Client: An arginine in the target's helical site hydrogen-bonds to both the backbone and a side chain of our starting minibinder. The target is the lysozyme inhibitor LprI-like N-terminal domain-containing protein from Vibrio ezurae.

Target sequence: MGMNDCYAKEYQSWDSELNRAYNALGGSNNEGLKIAQRDWIRFRDSQLNYLKAEFDNRQGTKWILEYDVLRNRLIKEQVERLQIIYHTDN

Starting binder: MLKELRKAAEEILKNFDKFSLDELYKLMKKLMDLSEDNGYILYEGSSEVVDLYDEAEKNKTKENIKKFFEALYKYLKEVEKIKKKANQ

Predicted complex (target, then binder):
């Protein structure tokens, strides 16, 4: 299993945690959360599209690994944000 | 549920002209909610689906709703590939 496979599996794990946090706050029954999460999805893709464009302008395998790290950081930060909100509402 | 949502989007597109605007709008909201609740919209590249959903809500026409279902279908197929690869 290569290092890229490890990062992909990490992302899927954060994906599952994000879904759990989203549903713990009410999921689609929480209109404000739905809107905020959709805005985060736009932000995530905008950031990743910018990084891909920067990668295309540079050579080397280091940018591939840095992309994977930053991708995982983006979703981890959102998971943590929703988890803080959940605990604060208690 | 992923396969079921993809097939639902496909069936809606195959029979698109047989649905009224109101029926399509309700189906759009239902499939989007289910896709979000099951975490399918969280994968990279889903912002196009989100954008087309918002446009169809803002400007409720059959043309905009069709664009949403086309994007959702294509996107859910990609999610299926991602989940299948992860199980290897």
């Amino acid at each position: 299993m290569g290092m890229n496979d490890c990062y992909a599996k990490e992302y899927q794990s954060w994906d599952s945690e994000l879904n759990r946090a989203y549903n713990a706050l009410g999921g689609s029954n929480n209109e404000g959360l739905k809107i905020a999460q959709r805005d985060w999805i736009r932000f995530r893709d905008s950031q990743l599209n910018y990084l891909k464009a920067e990668f295309d302008n540079r050579q080397g395998t280091k940018w591939i690994l840095e992309y994977d790290v930053l991708r995982n950081r983006l979703i981890k930060e959102q998971v943590e944000r929703l988890q803080i909100i959940y605990h604060t509402d208690n | 549920m992923l396969k079921e949502l993809r097939k639902a989007a496909e069936e809606i597109l195959k029979n698109f002209d047989k649905f009224s605007l109101d029926e399509l709008y309700k189906l759009m909201k239902k499939l989007m909610d289910l896709s979000e609740d099951n975490g399918y919209i969280l994968y990279e590249g889903s912002s196009e689906v989100v954008d087309l959903y918002d446009e169809a809500e803002k400007n409720k026409t059959k043309e905009n709703i069709k664009k949403f279902f086309e994007a959702l279908y294509k996107y859910l197929k990609e999610v299926e590939k991602i989940k299948k690869k992860a199980n290897q």

Consultant: That is the target's Arg44, which meets the binder where the loop after helix 2 enters helix 3. All structures and outcomes here are model predictions, untested by experiment.

Client: How does the first round go, with Asp37Asn/Leu42Phe in helix 2 and the loop?

Consultant: Predicted binding is about the same, so the starting design remains the incumbent. Asn37 keeps the aspartate's hydrogen bonds to the target's Asn23 and Ser28, suggesting that the charge is dispensable. Phe42 still touches the target's Leu18 but trades Asp15 and Asn19 for Tyr22, Gln37 and Ile41.

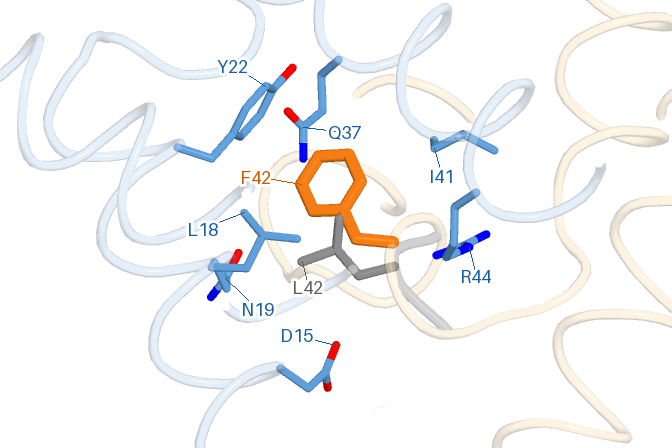
Leu42Phe, with the old side chain gray, the new one orange and target residues, including Leu18, Tyr22 and Ile41, blue. Dashes in these pictures mark polar contacts in a single prediction; a bond that most other predictions lack is treated as absent in the text.

Client: And Leu42Phe/Val50Met, reaching into helix 3?

Consultant: That is a predicted loss, and we drop it. Phe42 sits as before. Met50 keeps valine's contacts with the target's Arg38 and Ile41 and adds Arg42, while the binder's Ser47 loses Ile41. The longer methionine may disturb the helix's fit, though it is not tested alone.

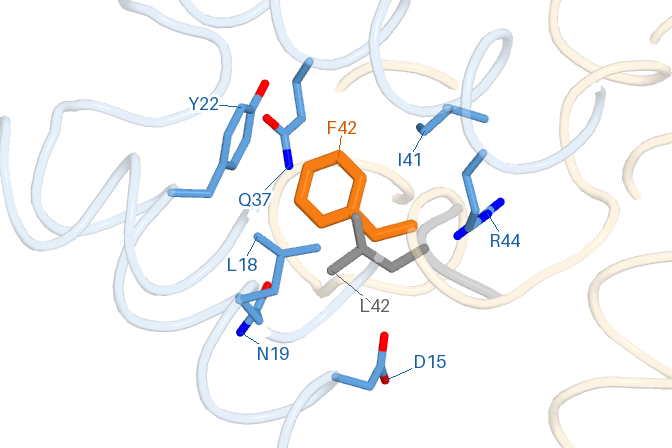
Leu42Phe beside the target's Leu18, Tyr22, Gln37 and Ile41.

Client: What about Ile12Val/Lys83Arg, in helices 1 and 4?

Consultant: Predicted binding is stronger, and this becomes the incumbent. Neither position has a lasting contact with the target, before or after, and the binder's Tyr43 comes away from the target's Asp15. The contacts do not explain the gain.

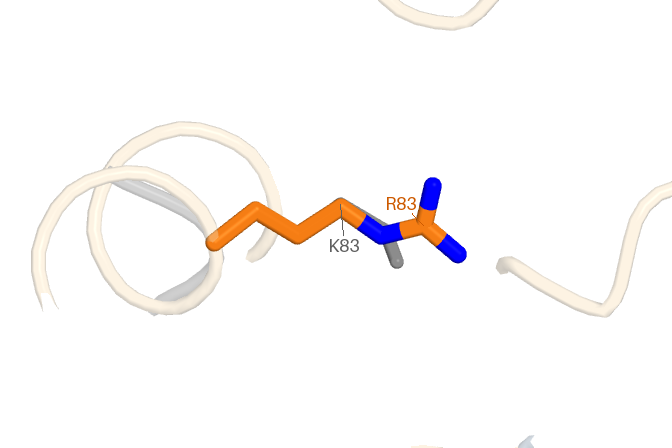
Lys83Arg, with no target residue near enough to draw.

Client: What comes of Glu36Gly/Ser46Leu, in helices 2 and 3?

Consultant: A large predicted loss, so the incumbent stands. Glycine gives up Glu36's salt bridge to the target's Arg38 and its packing against Tyr22 and Lys34; it also tends to destabilize helices. Leu46 reaches the target's Ile41 but cannot make serine's hydrogen bond to Arg44. Either mutation could be responsible.

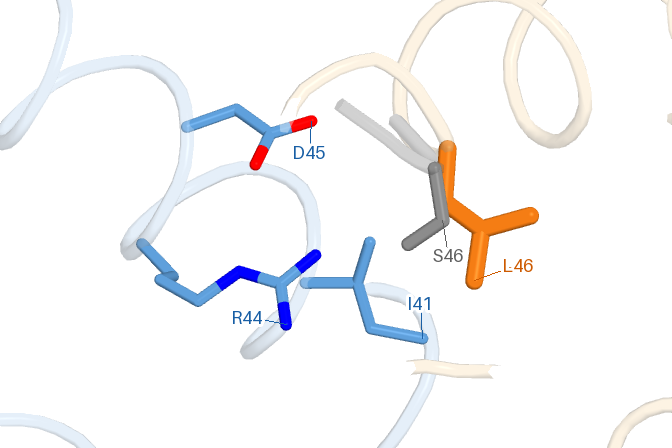
Ser46Leu with the target's Ile41, Arg44 and Asp45.

Client: Asp33Glu/Glu36Asp swaps two acids in helix 2. How does it fare?

Consultant: It is much less likely to bind, by the model, and is discarded. The longer Glu33 loses the salt bridge to the target's Lys34 and only grazes Ser28. The shorter Asp36 still pairs with Arg38 but leaves Tyr22 and Lys34. Charge is conserved, so reach probably matters.

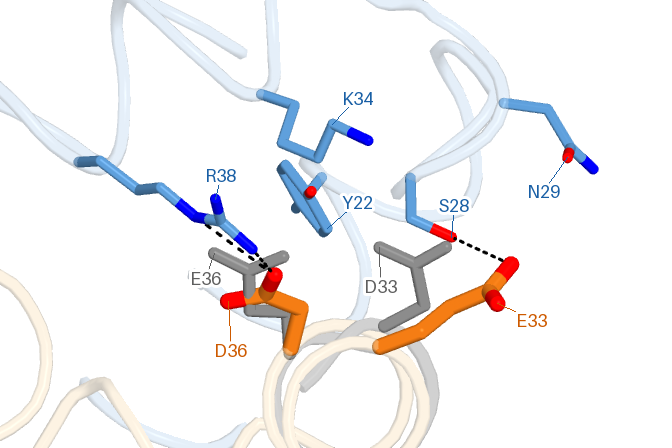
Asp33Glu/Glu36Asp near the target's Tyr22, Ser28, Lys34 and Arg38.

Client: And Asn38Thr/Ser46Val, on either side of the loop?

Consultant: Predicted binding is far weaker, and we keep neither. Position 38 only brushes the target's Asn19 in both versions. Val46 rests against the target's Ile41 but loses serine's hydrogen bonds to Arg44 and Asp45. As with leucine, hydrophobic contact seems a poor trade here, although Thr38 may share the blame.

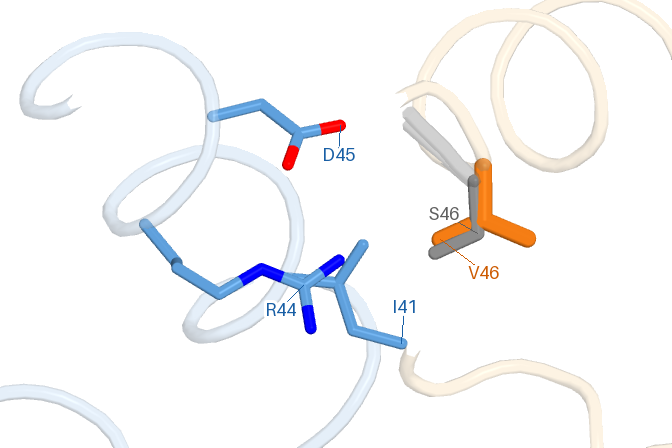
Ser46Val beside the target's Ile41, Arg44 and Asp45.

Client: What does Asp54Gln do alone, in helix 3?

Consultant: Predicted binding is essentially unchanged, and so is the incumbent. A salt bridge to the target's Arg42 becomes a hydrogen bond. A neutral polar partner apparently suffices, perhaps because the binder's Asp51 still pairs with that arginine.

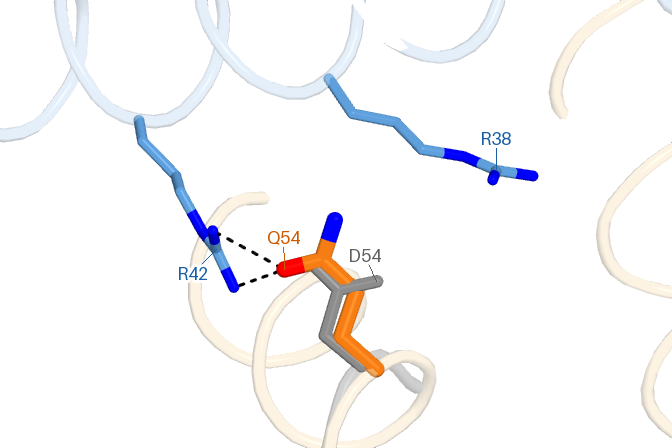
Asp54Gln with the target's Arg38 and Arg42.

Client: How about Ser47Asp/Gln88Arg, in helix 3 and at the C-terminus?

Consultant: This is expected to be a weaker binder and is set aside. Ser47 nestles against the target's Ile41, Arg42 and Asp45. Aspartate loses the first two, along with the side-chain hydrogen bond to Asp45, and puts one negative charge beside another. Repulsion is the likely cause, since position 88 stays off the interface.

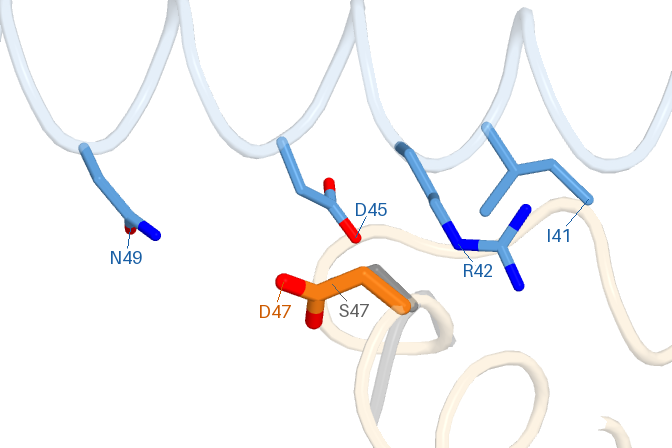
Ser47Asp among the target's Ile41, Arg42 and Asp45.

Client: What happens with Glu44Pro, in the loop?

Consultant: It brings a predicted gain and is carried forward. The glutamate formed salt bridges with the target's Lys52 and Arg71 and a hydrogen bond with Tyr67. Proline gives those up, keeps Leu48 and packs against Tyr11 and Arg71, while the binder's Tyr43 gains contacts with the target's Tyr11 and Gln12. The ring plausibly fits this surface and steadies the loop.

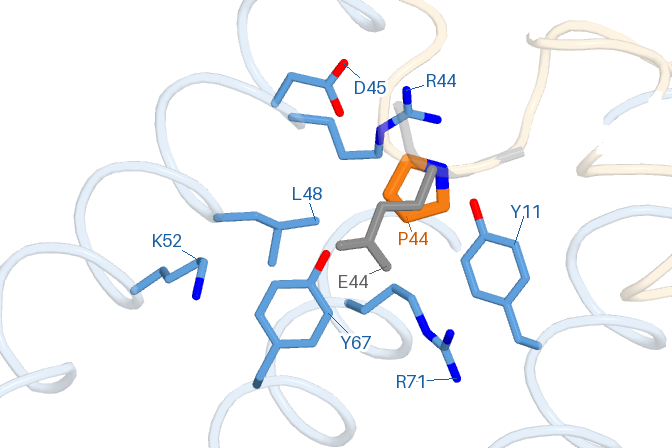
Glu44Pro with the target's Tyr11, Leu48, Lys52, Tyr67 and Arg71.

Client: And Leu42Met/Pro44Ile, both in that loop?

Consultant: The predicted loss is large, so Leu42 and Pro44 stay. Met42 shifts from the target's Asp15 and Asn19 toward Tyr22 and Gln37, losing a backbone hydrogen bond to Tyr11. Ile44 retains only Arg71, and the binder's Gly45 lets go of the target's Asp45. Hydrophobicity alone seems insufficient to preserve the loop's fit.

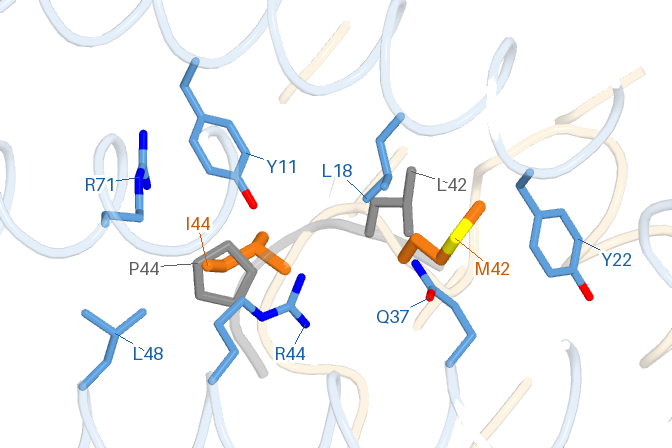
Leu42Met/Pro44Ile near the target's Tyr11, Tyr22, Gln37, Leu48 and Arg71.

Client: Where does Asp33His/Pro44Asp leave us?

Consultant: With weaker predicted binding and the same incumbent. His33 hydrogen-bonds to the target's Lys34 in place of the salt bridge. Asp44 pairs with the target's Arg71, but abandons Tyr11 and Leu48 and lies near the like-charged Asp45. Both exchanges could contribute.

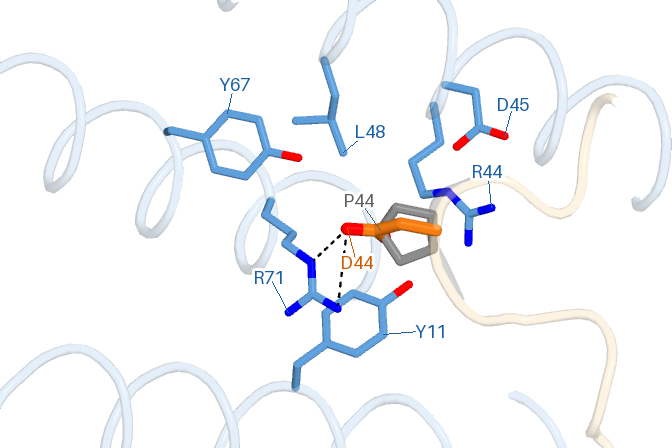
Pro44Asp with the target's Tyr11, Asp45, Leu48 and Arg71.

Client: What of Asp37Glu/Ser46Glu?

Consultant: It is far less likely to bind, by the model, and goes no further. The binder cannot be placed reliably, so the new contacts are unknown. Asp37 hydrogen-bonded to the target's Asn23 and Ser28, and Ser46 to Arg44 and Asp45. Glutamate may be too long for either spot.

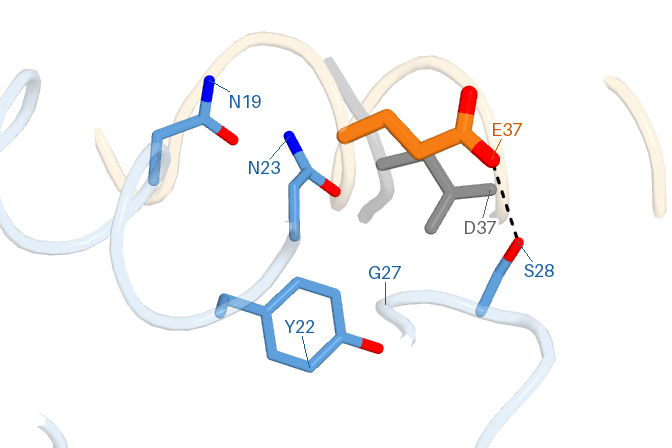
Asp37Glu near the target's Asn23, Gly27 and Ser28.

Client: And the neighbouring pair Glu36Asp/Asp37Met?

Consultant: We can expect a much weaker binder, so neither mutation is kept. The docked arrangement is again too uncertain to read. Methionine cannot reproduce Asp37's side-chain hydrogen bonding at the target's Ser28, and Asp36 shortens the acid facing Arg38, but their effects cannot be separated.

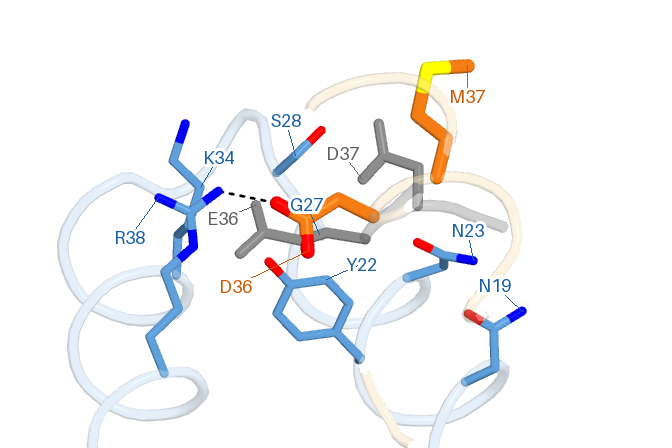
Glu36Asp/Asp37Met with the target's Tyr22, Asn23, Ser28 and Arg38.

Client: What about Tyr43Gln/Tyr53Ala, in the loop and helix 3?

Consultant: The pair is more likely to bind, by the model, and becomes the incumbent. Gln43 gives up tyrosine's packing on the target's Tyr11, keeps the hydrogen bonds to Gln12 and Arg44, and adds one to Asp15. Ala53 largely withdraws from the target's Arg38, which now meets the binder's Met32 and Asp54. Better polar pairing, more room around that arginine, or both may explain it.

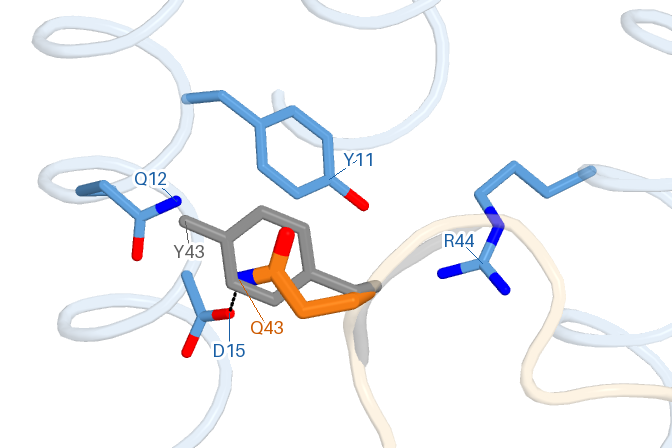
Tyr43Gln with the target's Tyr11, Gln12, Asp15 and Arg44.

Client: How does Pro44Glu/Gly45Ser fare in the loop?

Consultant: Predicted binding is much weaker, and the incumbent holds. Glu44 regains the target's Tyr67 and the Arg71 salt bridge but loses Tyr11 and Leu48, consistent with the earlier preference for proline. Ser45 keeps the backbone hydrogen bond to the target's Asp45, though it may strain a turn that suits glycine.

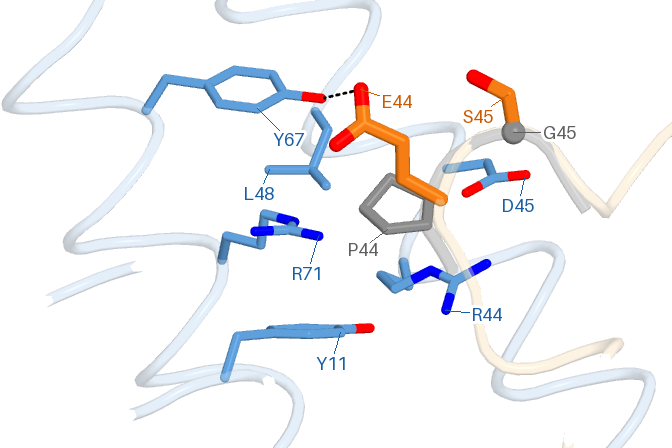
Pro44Glu/Gly45Ser beside the target's Tyr11, Asp45, Leu48, Tyr67 and Arg71.

Client: And Asp33Asn by itself?

Consultant: There is no clear predicted change, so Asp33 stays. Asparagine still packs against the target's Ser28 and replaces the Lys34 salt bridge with a hydrogen bond. Alongside the glutamate and histidine rounds, this hints that size matters more than charge here.

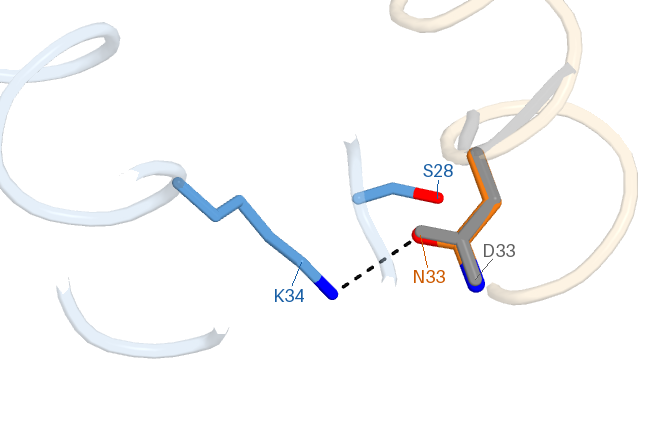
Asp33Asn with the target's Ser28 and Lys34.

Client: Which design is best overall?

Consultant: The one carrying Ile12Val/Tyr43Gln/Glu44Pro/Tyr53Ala/Lys83Arg. Its predicted binding is far stronger than the starting design's, and its interface is modelled with confidence.

Final binder: MLKELRKAAEEVLKNFDKFSLDELYKLMKKLMDLSEDNGYILQPGSSEVVDLADEAEKNKTKENIKKFFEALYKYLKEVEKIRKKANQ

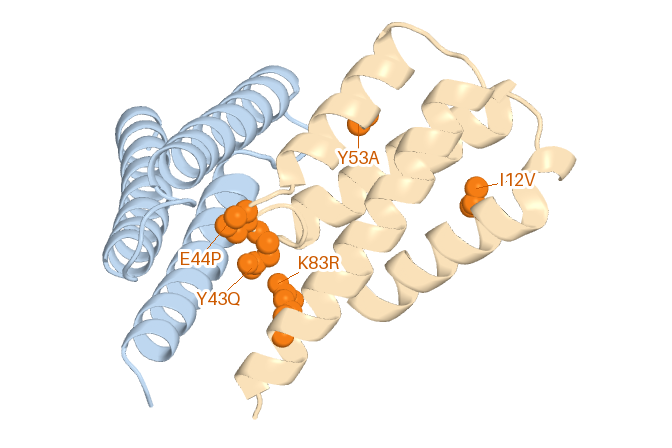
The final complex, with the target pale blue, the binder pale orange and side chains that differ from the start as orange spheres.

Client: So what does this target want from a binder?

Consultant: The predictions favor a closely fitted loop, with backbone hydrogen bonds to the target's Tyr11, Asn19, Arg44 and Asp45. On the binder, that means Leu42 against the target's Leu18, a polar Gln43 toward Gln12 and Asp15, Pro44 against Tyr11, Leu48 and Arg71, and glycine at 45. Helix 3 does best with small hydroxyl side chains at 46 and 47, a compact Val50 on the target's Ile41, and Ala53, which arrives together with Gln43.

Helix 2 suits short polar residues at 33 and 37, facing the target's Ser28, and the reach of glutamate at 36. Acids at binder positions 36, 51, 54 and 57 meet the target's Arg38 and Arg42, although a neutral amide serves at 54.

The predictions argue against acids beside the target's Asp45, larger residues at binder position 46, replacing Pro44, and changing the lengths of helix 2's contacting acids. Most of those warnings come from paired mutations, so they are less certain for any single residue.